His65 is the most distinctive residue of the site described here. It lies in a short helix of the target, just after a loop that carries two more histidines, His61 and His62, so one edge of the site is rich in polar, aromatic imidazole rings. The rest is different in kind: Phe6, Ile55, Leu57 and Phe82 form a greasy strand surface, Arg10 adds a positive charge, and the chain ends in a bare glycine tail, Gly86 to Gly88. The target is a MoaD family protein from Synergistales, possibly one domain of a longer chain. Proteins of this family are small sulfur carriers with a ubiquitin-like fold.

The binder is a nanobody of 118 residues, numbered sequentially along the chain and not by an antibody scheme. All structures were modelled, and each effect was inferred by comparing a structure prediction model's scores for the interface; nothing was measured.

Target sequence: MKVLFFATFRELAGRREDQAEASTVRELLEVLSRRYGRSFHDAVLKDGAMSDQVIVLVNGHHVAHLDGEETRLNPDDQVSIFPVIGGG

Starting binder sequence: EVQLVESGGGLVQPGGSLRLSCTASGMILNILTIGWYRQAPGNQRELAATIYSPDGIVYADSVKGRFTISRDKNTVYLQMNSLKPEDTAVYYCHLLKIDEEEGVYQYWGQGTQVTVSS

In silico complex, binder last:
Amino acid sequence: MKVLFFATFRELAGRREDQAEASTVRELLEVLSRRYGRSFHDAVLKDGAMSDQVIVLVNGHHVAHLDGEETRLNPDDQVSIFPVIGGG
Amino acid sequence: EVQLVESGGGLVQPGGSLRLSCTASGMILNILTIGWYRQAPGNQRELAATIYSPDGIVYADSVKGRFTISRDKNTVYLQMNSLKPEDTAVYYCHLLKIDEEEGVYQYWGQGTQVTVSS
Repeated sequence: MKVLFFATFRELAGRREDQAEASTVRELLEVLSRRYGRSFHDAVLKDGAMSDQVIVLVNGHHVAHLDGEETRLNPDDQVSIFPVIGGG
Repeated sequence: EVQLVESGGGLVQPGGSLRLSCTASGMILNILTIGWYRQAPGNQRELAATIYSPDGIVYADSVKGRFTISRDKNTVYLQMNSLKPEDTAVYYCHLLKIDEEEGVYQYWGQGTQVTVSS
């Protein structure tokens, strides 16, 4: 599927987009972490689970309102990755 | 900055109804989600209902058929019918706003108490 990186993830990945294959969101974050290294890993995963400091959208839908990190992914999906930043 | 102000909470008997409002101060563009979470004493905060862009609506299983979320401009409403003691909680307005350059901003209201008791 197509992966889009936003904000600080563009710096962590060194690019605005990539292509990857994974069955679930958690697996995708693991694949990308192996690809981009420790700084990317620490931004998206904590203790082997999806971090609460990352927002992942699948086709524009926040995965917290789907199946979370176990949300299934298809080859035609578009995944967008954002950091959580301030606010109230 | 965005500020969220809730109102409409109160004390009601089982089977009763309440309507919560949340108004966002300021102009809000690029809303990803806006909705309601709730927290009963001693429990974790949990989703009750949310609207996400473009037109998706999600309800927690425990409130389906009894609660209705709606939005009019900068105000989101939660119509709560057939209220049960188990619905007693502080209800928090919650908003996520996307910025492609900075990330996702998260905002919480101060909360409004809903108490359902006989």

In the starting model, CDR1 and CDR2 of the binder faced the histidines, with Thr33 and Thr50 against His65 and Tyr52 against His61. CDR3 covered the strands and the tail. This binder was the first reference, and each round was compared with the best design up to that point.

**Round 1: L96Y, G103R and V104I**

Three CDR3 residues changed together. In the reference, the binder's Leu96 packed on His62 of the target, and Gly103 lightly touched Ala7, Phe82, Pro83 and Ile85. Val104 packed on Ile55 and Phe82 while its backbone hydrogen-bonded to the backbones of Pro83 and Ile85. Together, L96Y, G103R and V104I, applied to this binder, were predicted to yield a much looser binder of the target, and the reference was kept. The model gave no trustworthy placement, so no new contacts could be read. A plausible reason is the large, charged arginine replacing a glycine beside a greasy strand, but the three changes were not separated.

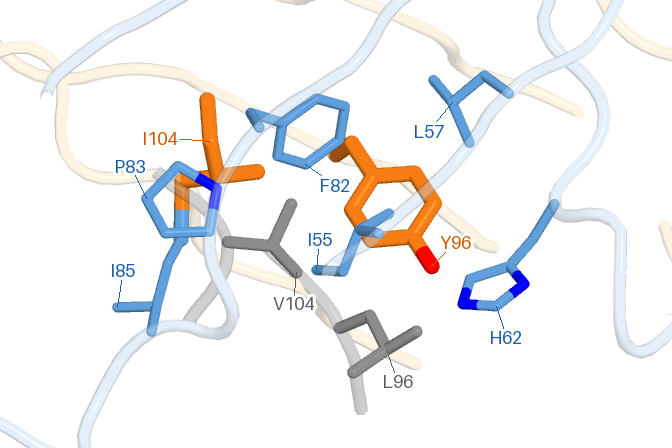
Close-up of V104I and L96Y, with the old side chains in gray, the new ones in orange and target residues Ile55, Leu57, His62, Phe82, Pro83 and Ile85 in blue. Only one of the repeated predictions is pictured each time, with dashes for its possible hydrogen bonds; a bond that most other predictions lack is treated as absent in the text.

**Round 2: E100P**

Glu100, in CDR3, packed on Phe6 of the target and paired its backbone with that of Ala7. Here it became proline. Predicted binding of the target by this binder after E100P deteriorated, and the reference stayed in place. Pro100 only grazed Phe6, Ala7 and Arg10, and its backbone hydrogen bond was gone. So was a more distant one, between Trp108 of the binder and Gly88 of the target. Proline stiffens the chain and has a short, uncharged side chain, which probably suits this position poorly, since it contributed through its backbone as well as its side chain.

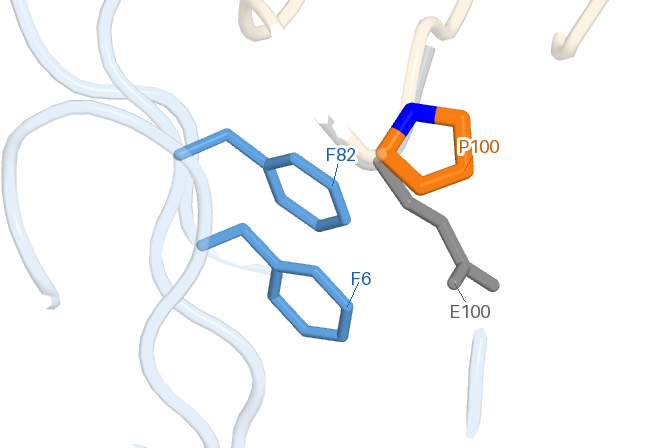
Close-up of E100P, with target residues Phe6 and Phe82.

**Round 3: Y52S**

Tyr52, in CDR2, laid its aromatic ring against His61 of the target. The change to serine removed that ring and left a small hydroxyl side chain. One would expect the Y52S variant, compared with the reference, to bind the target more tightly, and it became the new reference. Ser52 was modelled in contact with His65 instead, with a hydrogen bond to it. Nearby, Thr50 also gained a hydrogen bond to His65, although Thr50 and Thr33 no longer packed on that residue, and Glu100 lost its backbone bond to Ala7. The likely benefit is that a small polar residue let CDR2 approach the histidine more closely than a bulky ring did.

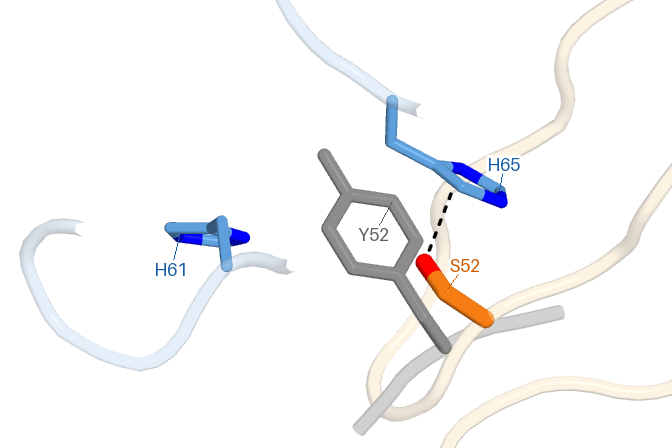
Close-up of Y52S, with target residues His61 and His65.

**Round 4: T50A, I98R and Y105R**

This round joined one CDR2 change to two in CDR3. Thr50 hydrogen-bonded to His65 of the target, Ile98 packed on Phe82, and Tyr105 packed on Ile85. With T50A, I98R and Y105R, the overall complex seemed much more loosely bound in the prediction, and the reference was unchanged. No reliable pose emerged, so the fate of each contact is unknown. Two arginines put positive charge where the binder had met greasy residues, which may be the main fault, but the loss of the threonine hydroxyl cannot be excluded.

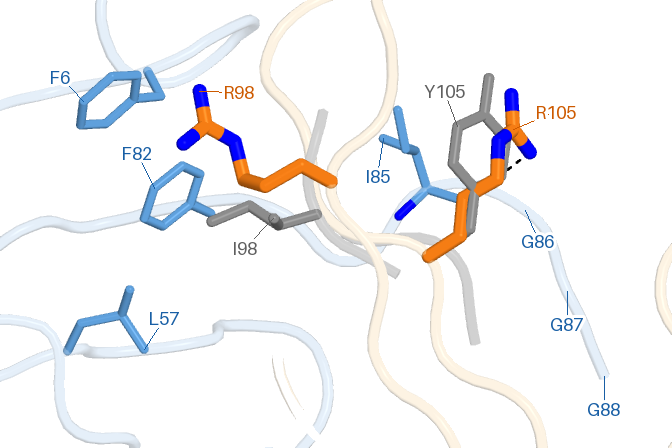
Close-up of Y105R and I98R, with target residues Phe6, Leu57, Phe82, Ile85, Gly86, Gly87 and Gly88.

**Round 5: T50S and P54K**

Both changes fell in CDR2. Thr50 held its hydrogen bond to His65 of the target, while Pro54 had no lasting contact with the target at all. In the variant with T50S and P54K, recognition of the target was predicted to be better, and both changes were carried forward. Ser50 kept the hydrogen bond to His65, and Lys54 now packed on Gly60 and His61. The longer lysine side chain probably reached a part of the loop that proline had left uncovered, though the round does not show how much each change contributed.

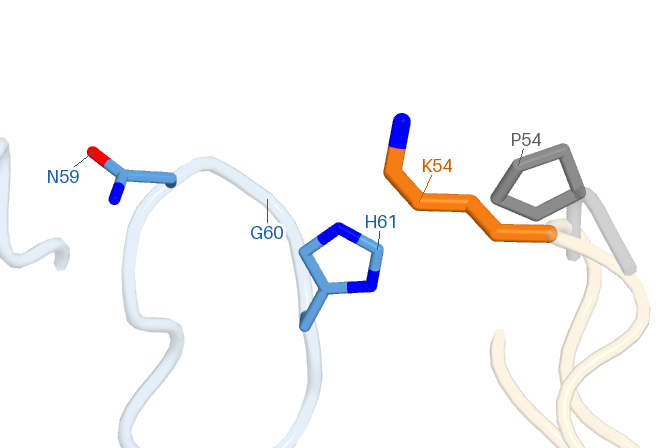
Close-up of P54K, with target residues Asn59, Gly60 and His61.

**Round 6: I57L**

Ile57, near the end of CDR2, made only slight contact with His65 of the target. Leucine has the same number of carbons, branched differently. I57L, applied to this binder, was predicted to yield a binder of the target equivalent to the reference, which was retained. Leu57 of the binder touched His65 as lightly as isoleucine had. Exchanging one greasy side chain for another of equal size at the rim would be expected to matter little.

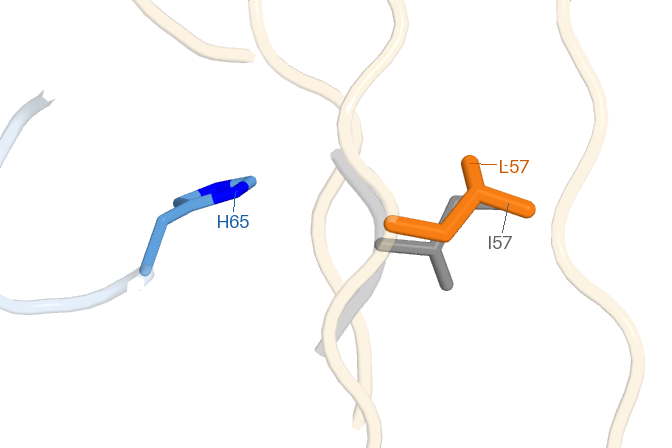
Close-up of I57L, with target residue His65.

**Round 7: L29F and S53N**

Leu29 in CDR1 and Ser53 in CDR2 both lacked a steady contact with the target. The first became a larger aromatic residue, the second a larger polar one. Predicted binding of the target by this binder after L29F and S53N improved, and the pair entered the reference. Yet neither Phe29 nor Asn53 gained a steady contact with the target. The contacts therefore do not explain the gain; an indirect effect on the shape of the loops is possible, but nothing in the model confirms it.

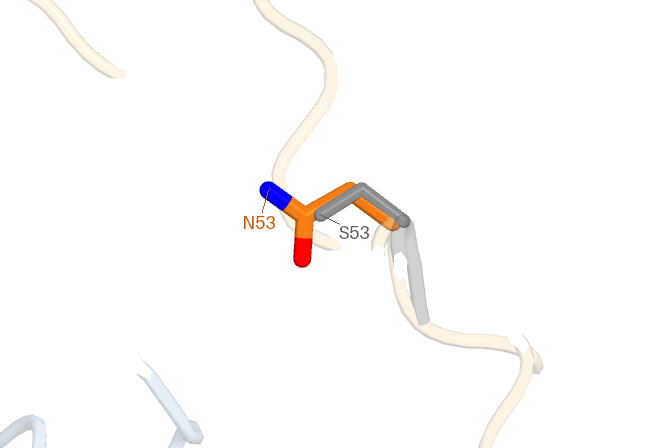
Close-up of S53N, with no target residue close enough to be drawn.

**Round 8: G56D, V58K and L96E**

Three changes put charged residues near the target's histidines. In CDR2, Gly56 brushed His65 and Val58 packed on it. In CDR3, Leu96 lightly touched Ile55 and His62. One would expect the variant with G56D, V58K and L96E, compared with the reference, to bind the target more tightly, and all three were kept. Asp56 hydrogen-bonded to His61 and packed on His61 and His65, Lys58 still packed on His65, and Glu96 hydrogen-bonded to His62. Thr33 and Ser50 also packed on His65, and Glu100 recovered its backbone bond to Ala7. Acidic side chains are natural partners for histidines, which probably helped, but the three changes were not tested apart.

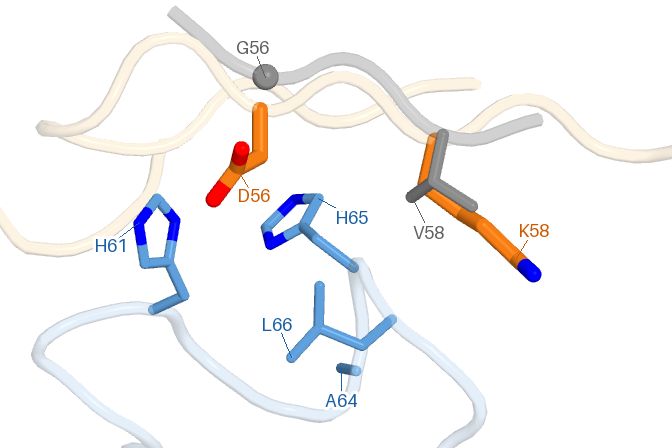
Close-up of V58K and G56D, with target residues His61, Ala64, His65 and Leu66.

**Round 9: S50T, K54R and Y105F**

Each of these changes was conservative. Ser50 hydrogen-bonded to His65 of the target and packed on it, Lys54 packed on Gly60 and His61, and Tyr105 packed on Ile85, Gly86 and Gly87. With S50T, K54R and Y105F, the overall complex seemed just as tightly bound in the prediction, and the reference did not change. Thr50 kept its hydrogen bond, and the side chain of Arg54 bonded to the backbone of Asn59 while still packing on His61. Phe105 kept only Ile85, and Tyr107 lost its packing on Gly87 and Gly88. The likely reason for the small effect is that each new residue kept the main character of the old: hydroxyl, positive charge or aromatic ring.

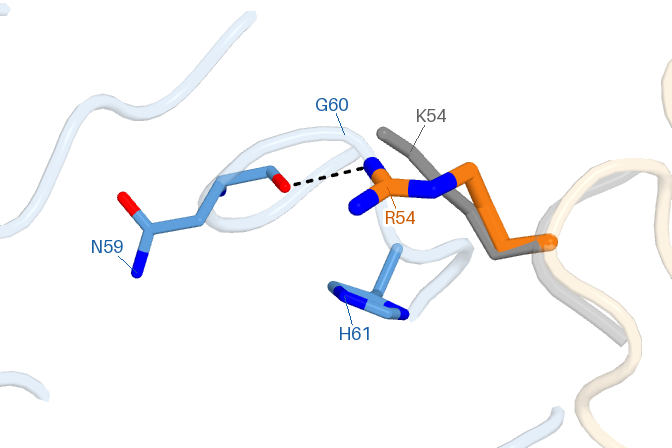
Close-up of K54R, with target residues Asn59, Gly60 and His61.

**Round 10: I57L**

The change at Ile57 was tried a second time, now against a reference with Asp56 and Lys58 on either side of it. Ile57 still only skimmed His65 of the target. In the I57L variant, recognition of the target was predicted to be intact, and the reference was left alone. The new leucine touched His65 just as faintly. On the glycine tail, Trp108 gained packing on Gly88 while Tyr107 lost it. The position probably lies too far out for the shape of a greasy side chain to count.

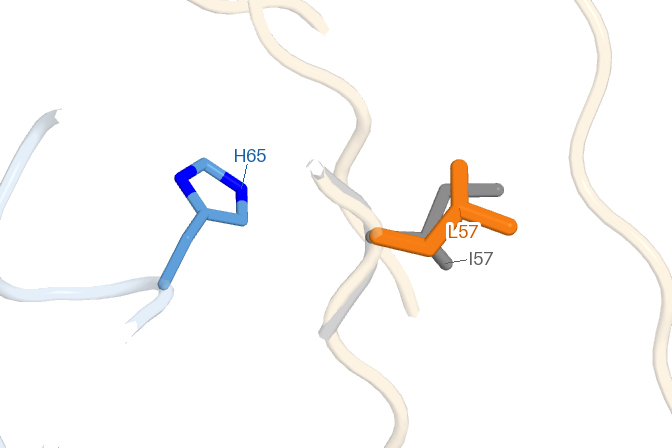
Close-up of I57L in the newer reference, with target residue His65.

**Round 11: D99G and Y107P**

Both changes were in CDR3. Asp99 made slight contact with Phe82 of the target, whereas Tyr107 packed on Gly87 and Gly88 in the tail. D99G and Y107P, applied to this binder, were predicted to yield a much looser binder of the target, so neither was adopted. The model did not settle on a dependable pose, and the new contacts are unknown. Proline lacks the broad aromatic ring that had covered the glycines, which is a reasonable suspect, but D99G may share the blame.

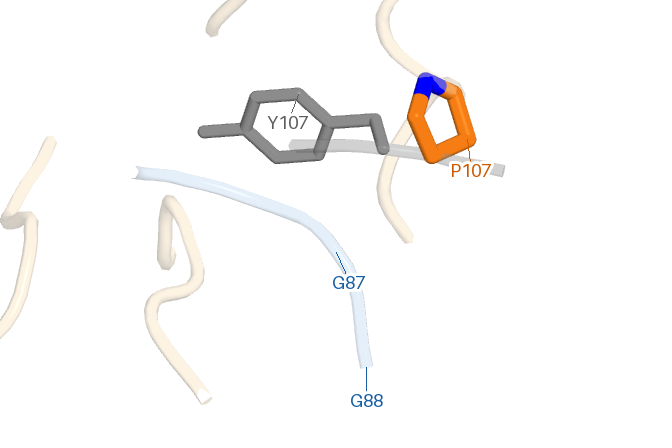
Close-up of Y107P, with target residues Gly87 and Gly88.

**Round 12: I98T**

Ile98, in CDR3, packed on Phe82 of the target. Threonine is branched in a similar way but is smaller and carries a hydroxyl group. Predicted binding of the target by this binder after I98T remained comparable, and isoleucine stayed in the reference. Thr98 still packed on Phe82. Gln106 gained backbone hydrogen bonds to Ile85 and Gly87, while Tyr105 and Tyr107 lost some packing on Gly86 and Gly88. The remaining methyl group was probably enough to hold the contact with the phenylalanine.

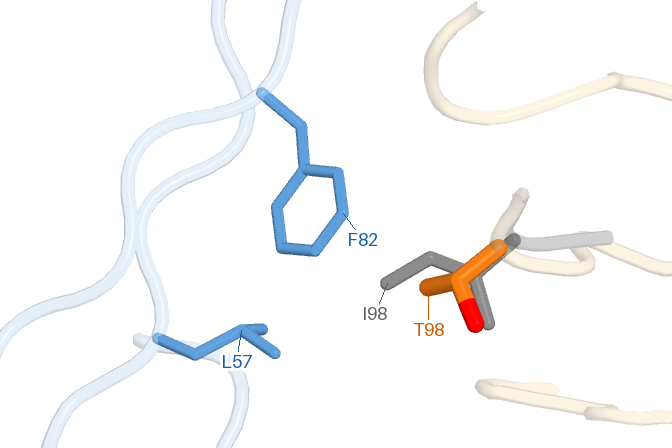
Close-up of I98T, with target residues Leu57 and Phe82.

**Round 13: S52K**

Ser52, introduced in the third round, by now only brushed His65 of the target. Lysine offered a much longer, positively charged side chain. One would expect the S52K variant, compared with the reference, to bind the target just as tightly, and serine was retained. Lys52 merely skimmed Gly60 and His65. Around it, Asp56 bonded to His65 through both backbone and side chain, and the side chain of Lys58 bonded to the backbone of Leu66, but Lys54 lost its packing on Gly60 and His61. These gains and losses may have roughly cancelled.

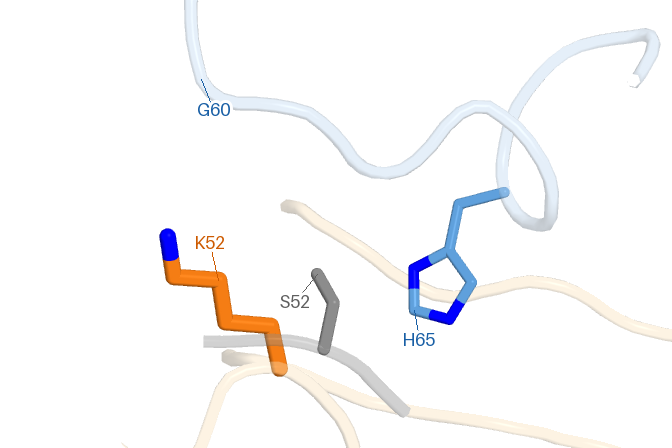
Close-up of S52K, with target residues Gly60 and His65.

**Round 14: E102L**

Glu102, in CDR3, lightly touched Ala7, Pro83 and Ile85 of the target. Leucine replaced its negative charge with a greasy side chain. With E102L, the overall complex seemed just as tightly bound in the prediction, and the reference remained. Leu102 brushed the same three residues, though the backbone bond between Glu100 and Ala7 disappeared. The glutamate's charge had no recorded partner on the target, which may be why its removal cost so little.

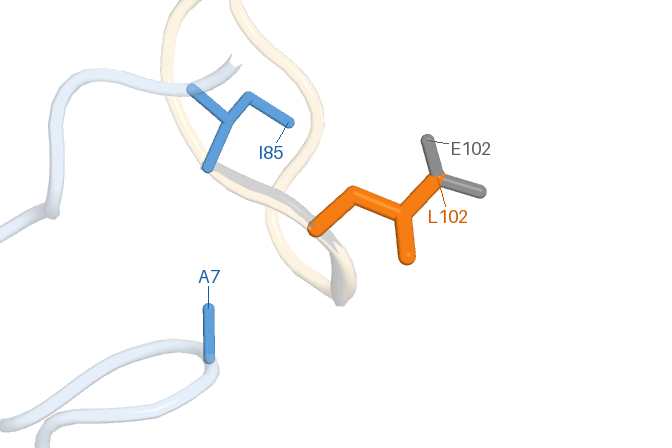
Close-up of E102L, with target residues Ala7 and Ile85.

**Round 15: I98V, E101D and E102D**

Three CDR3 side chains were each shortened by one carbon. Ile98 packed on Phe82 of the target, Glu101 formed a salt bridge with Arg10, and Glu102 grazed Ala7, Pro83 and Ile85. In the variant with I98V, E101D and E102D, recognition of the target was predicted to be intact, and the reference was not replaced. Val98 kept Phe82, Asp101 kept the salt bridge, and Asp102 touched the same residues as before. Some packing by Ser50, Tyr105 and Tyr107 was lost. Keeping the charge and greasy character at each position probably accounts for the small effect.

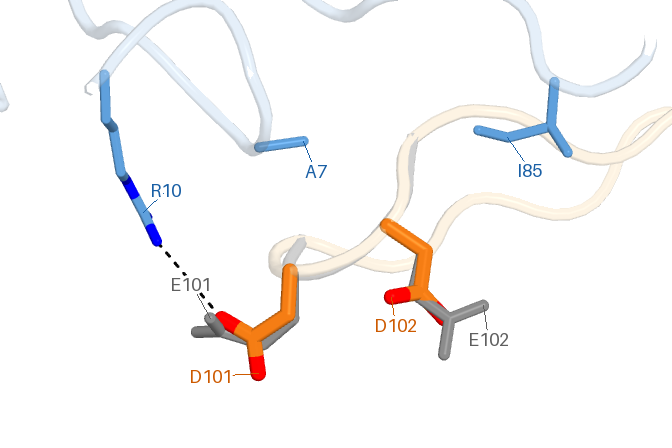
Close-up of E101D and E102D, with target residues Ala7, Arg10 and Ile85.

**Round 16: L32F**

Leu32, in CDR1, packed on Leu57 and His62 of the target, where the greasy strands meet the histidine loop. Phenylalanine is also greasy, but larger and flat. L32F, applied to this binder, was predicted to yield a much looser binder of the target, and leucine was kept. Phe32 had no steady contact with the target. Thr33 lost its packing on His62 and His65, and Ser50 lost its hydrogen bond to His65, while Gln106 gained a backbone bond to Gly87. The bulkier ring probably did not fit the space that leucine had filled.

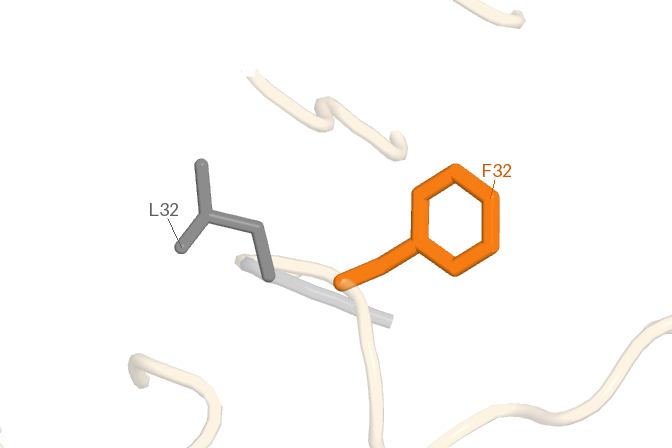
Close-up of L32F, with the old binder laid onto the new pose and no target residue close enough to be drawn.

**Round 17: S52G and G103R**

Ser52 in CDR2 brushed His65 of the target, and Gly103 in CDR3 lightly touched Ala7, Phe82, Pro83 and Ile85. Predicted binding of the target by this binder after S52G and G103R deteriorated sharply, and the reference stood. Gly52 still brushed His65, and Arg103 packed on Ala7 and Ile85. Asp56 exchanged its bond to His61 for bonds to His65, Thr33 lost its packing on His65, and Glu102 replaced Glu100 against Phe6. A large charged side chain was probably unwelcome among these mostly greasy residues, even though it made contact, but S52G was not tested alone.

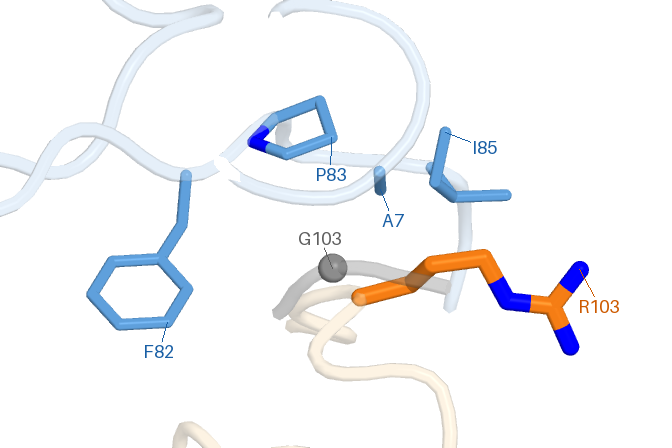
Close-up of G103R, with target residues Ala7, Phe82, Pro83 and Ile85.

**Round 18: E101Q**

Glu101, in CDR3, held a salt bridge with Arg10 of the target. Glutamine has nearly the same size and shape but no charge. One would expect the E101Q variant, compared with the reference, to bind the target just as tightly, and glutamate stayed. Gln101 no longer engaged Arg10 and only grazed Ala7. The salt bridge may add little here, perhaps because surrounding water offsets much of its value.

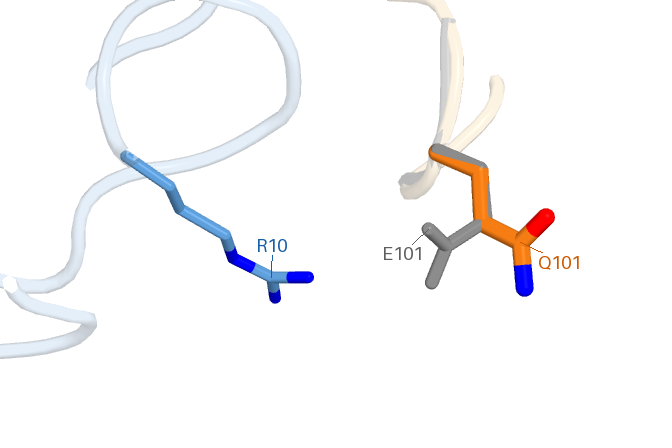
Close-up of E101Q, with target residue Arg10.

**Round 19: T33S**

Thr33, in CDR1, packed on His62 and His65 of the target. Serine keeps the hydroxyl group but loses a methyl. With T33S, the overall complex seemed more tightly bound in the prediction, and serine entered the reference. Ser33 only brushed the two histidines, so the listed contacts became weaker and do not explain the gain. The smaller side chain may have eased crowding, but that is a guess.

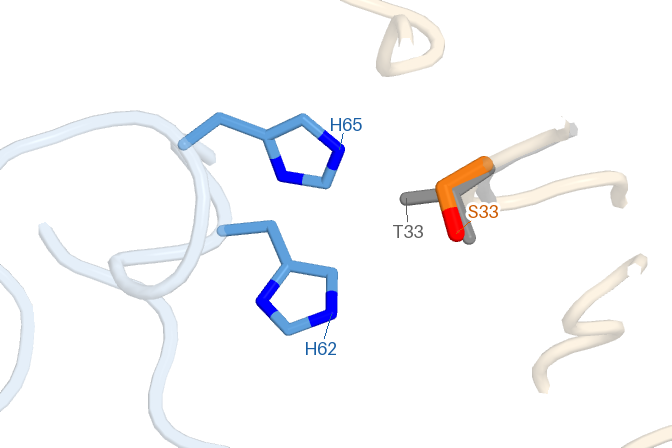
Close-up of T33S, with target residues His62 and His65.

**What this target wants from a binder**

The best design overall was the one reached with T33S. It also carries L29F, T50S, Y52S, S53N, P54K, G56D, V58K and L96E, and it was predicted to bind far better than the starting binder.

Final binder sequence: EVQLVESGGGLVQPGGSLRLSCTASGMIFNILSIGWYRQAPGNQRELAASISNKDDIKYADSVKGRFTISRDKNTVYLQMNSLKPEDTAVYYCHLEKIDEEEGVYQYWGQGTQVTVSS

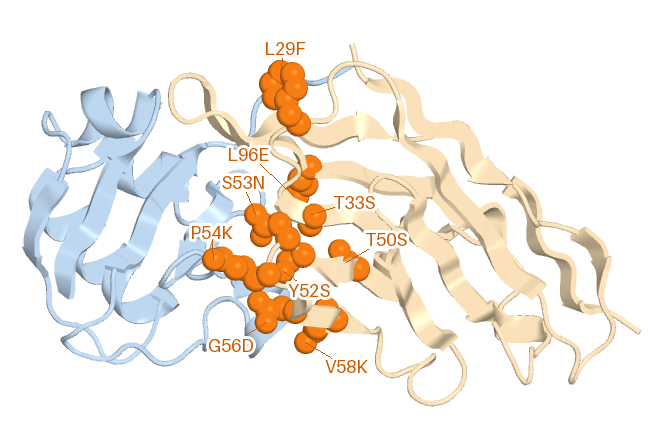
The whole final complex, with the target in pale blue, the binder in pale orange and the side chains that differ from the start as orange spheres.

Around His61, His62 and His65, the predictions favor small hydroxyl residues at positions 33, 50 and 52 of the binder. Serine in place of tyrosine at 52 helped by itself, as did serine in place of threonine at 33; at 50, serine and threonine both appeared in well-ranked designs. Charged residues suit the rim: lysine at 54 and 58, aspartate at 56 and glutamate at 96 all arrived in improved designs, though always with other changes, so their separate worth is unknown.

The greasy strands call for a different surface. Leucine at 32 should stay, since phenylalanine was predicted to cost a great deal. Position 98 needs a modest side chain that can rest on Phe82, and isoleucine, valine and threonine all seemed to serve. Val104 bridges Ile55 and Phe82 and adds backbone bonds, but its only replacement was tested alongside others. Glu100 is best left alone, at least as far as proline is concerned.

Along the glycine tail, aromatic residues at 105 and 107 provide cover. Phenylalanine was tolerated at 105, while arginine at 105 and proline at 107 appeared only in failing combinations. Positions 57, 101 and 102 seem forgiving, even when the salt bridge to Arg10 is lost.

The clearest thing to avoid is arginine against the greasy strands. At 103 it featured in two strongly weakened designs, and at 98 and 105 in another, although never alone. A careful next design would keep the greasy core and the aromatic cover, and explore small polar or charged side chains around the histidines.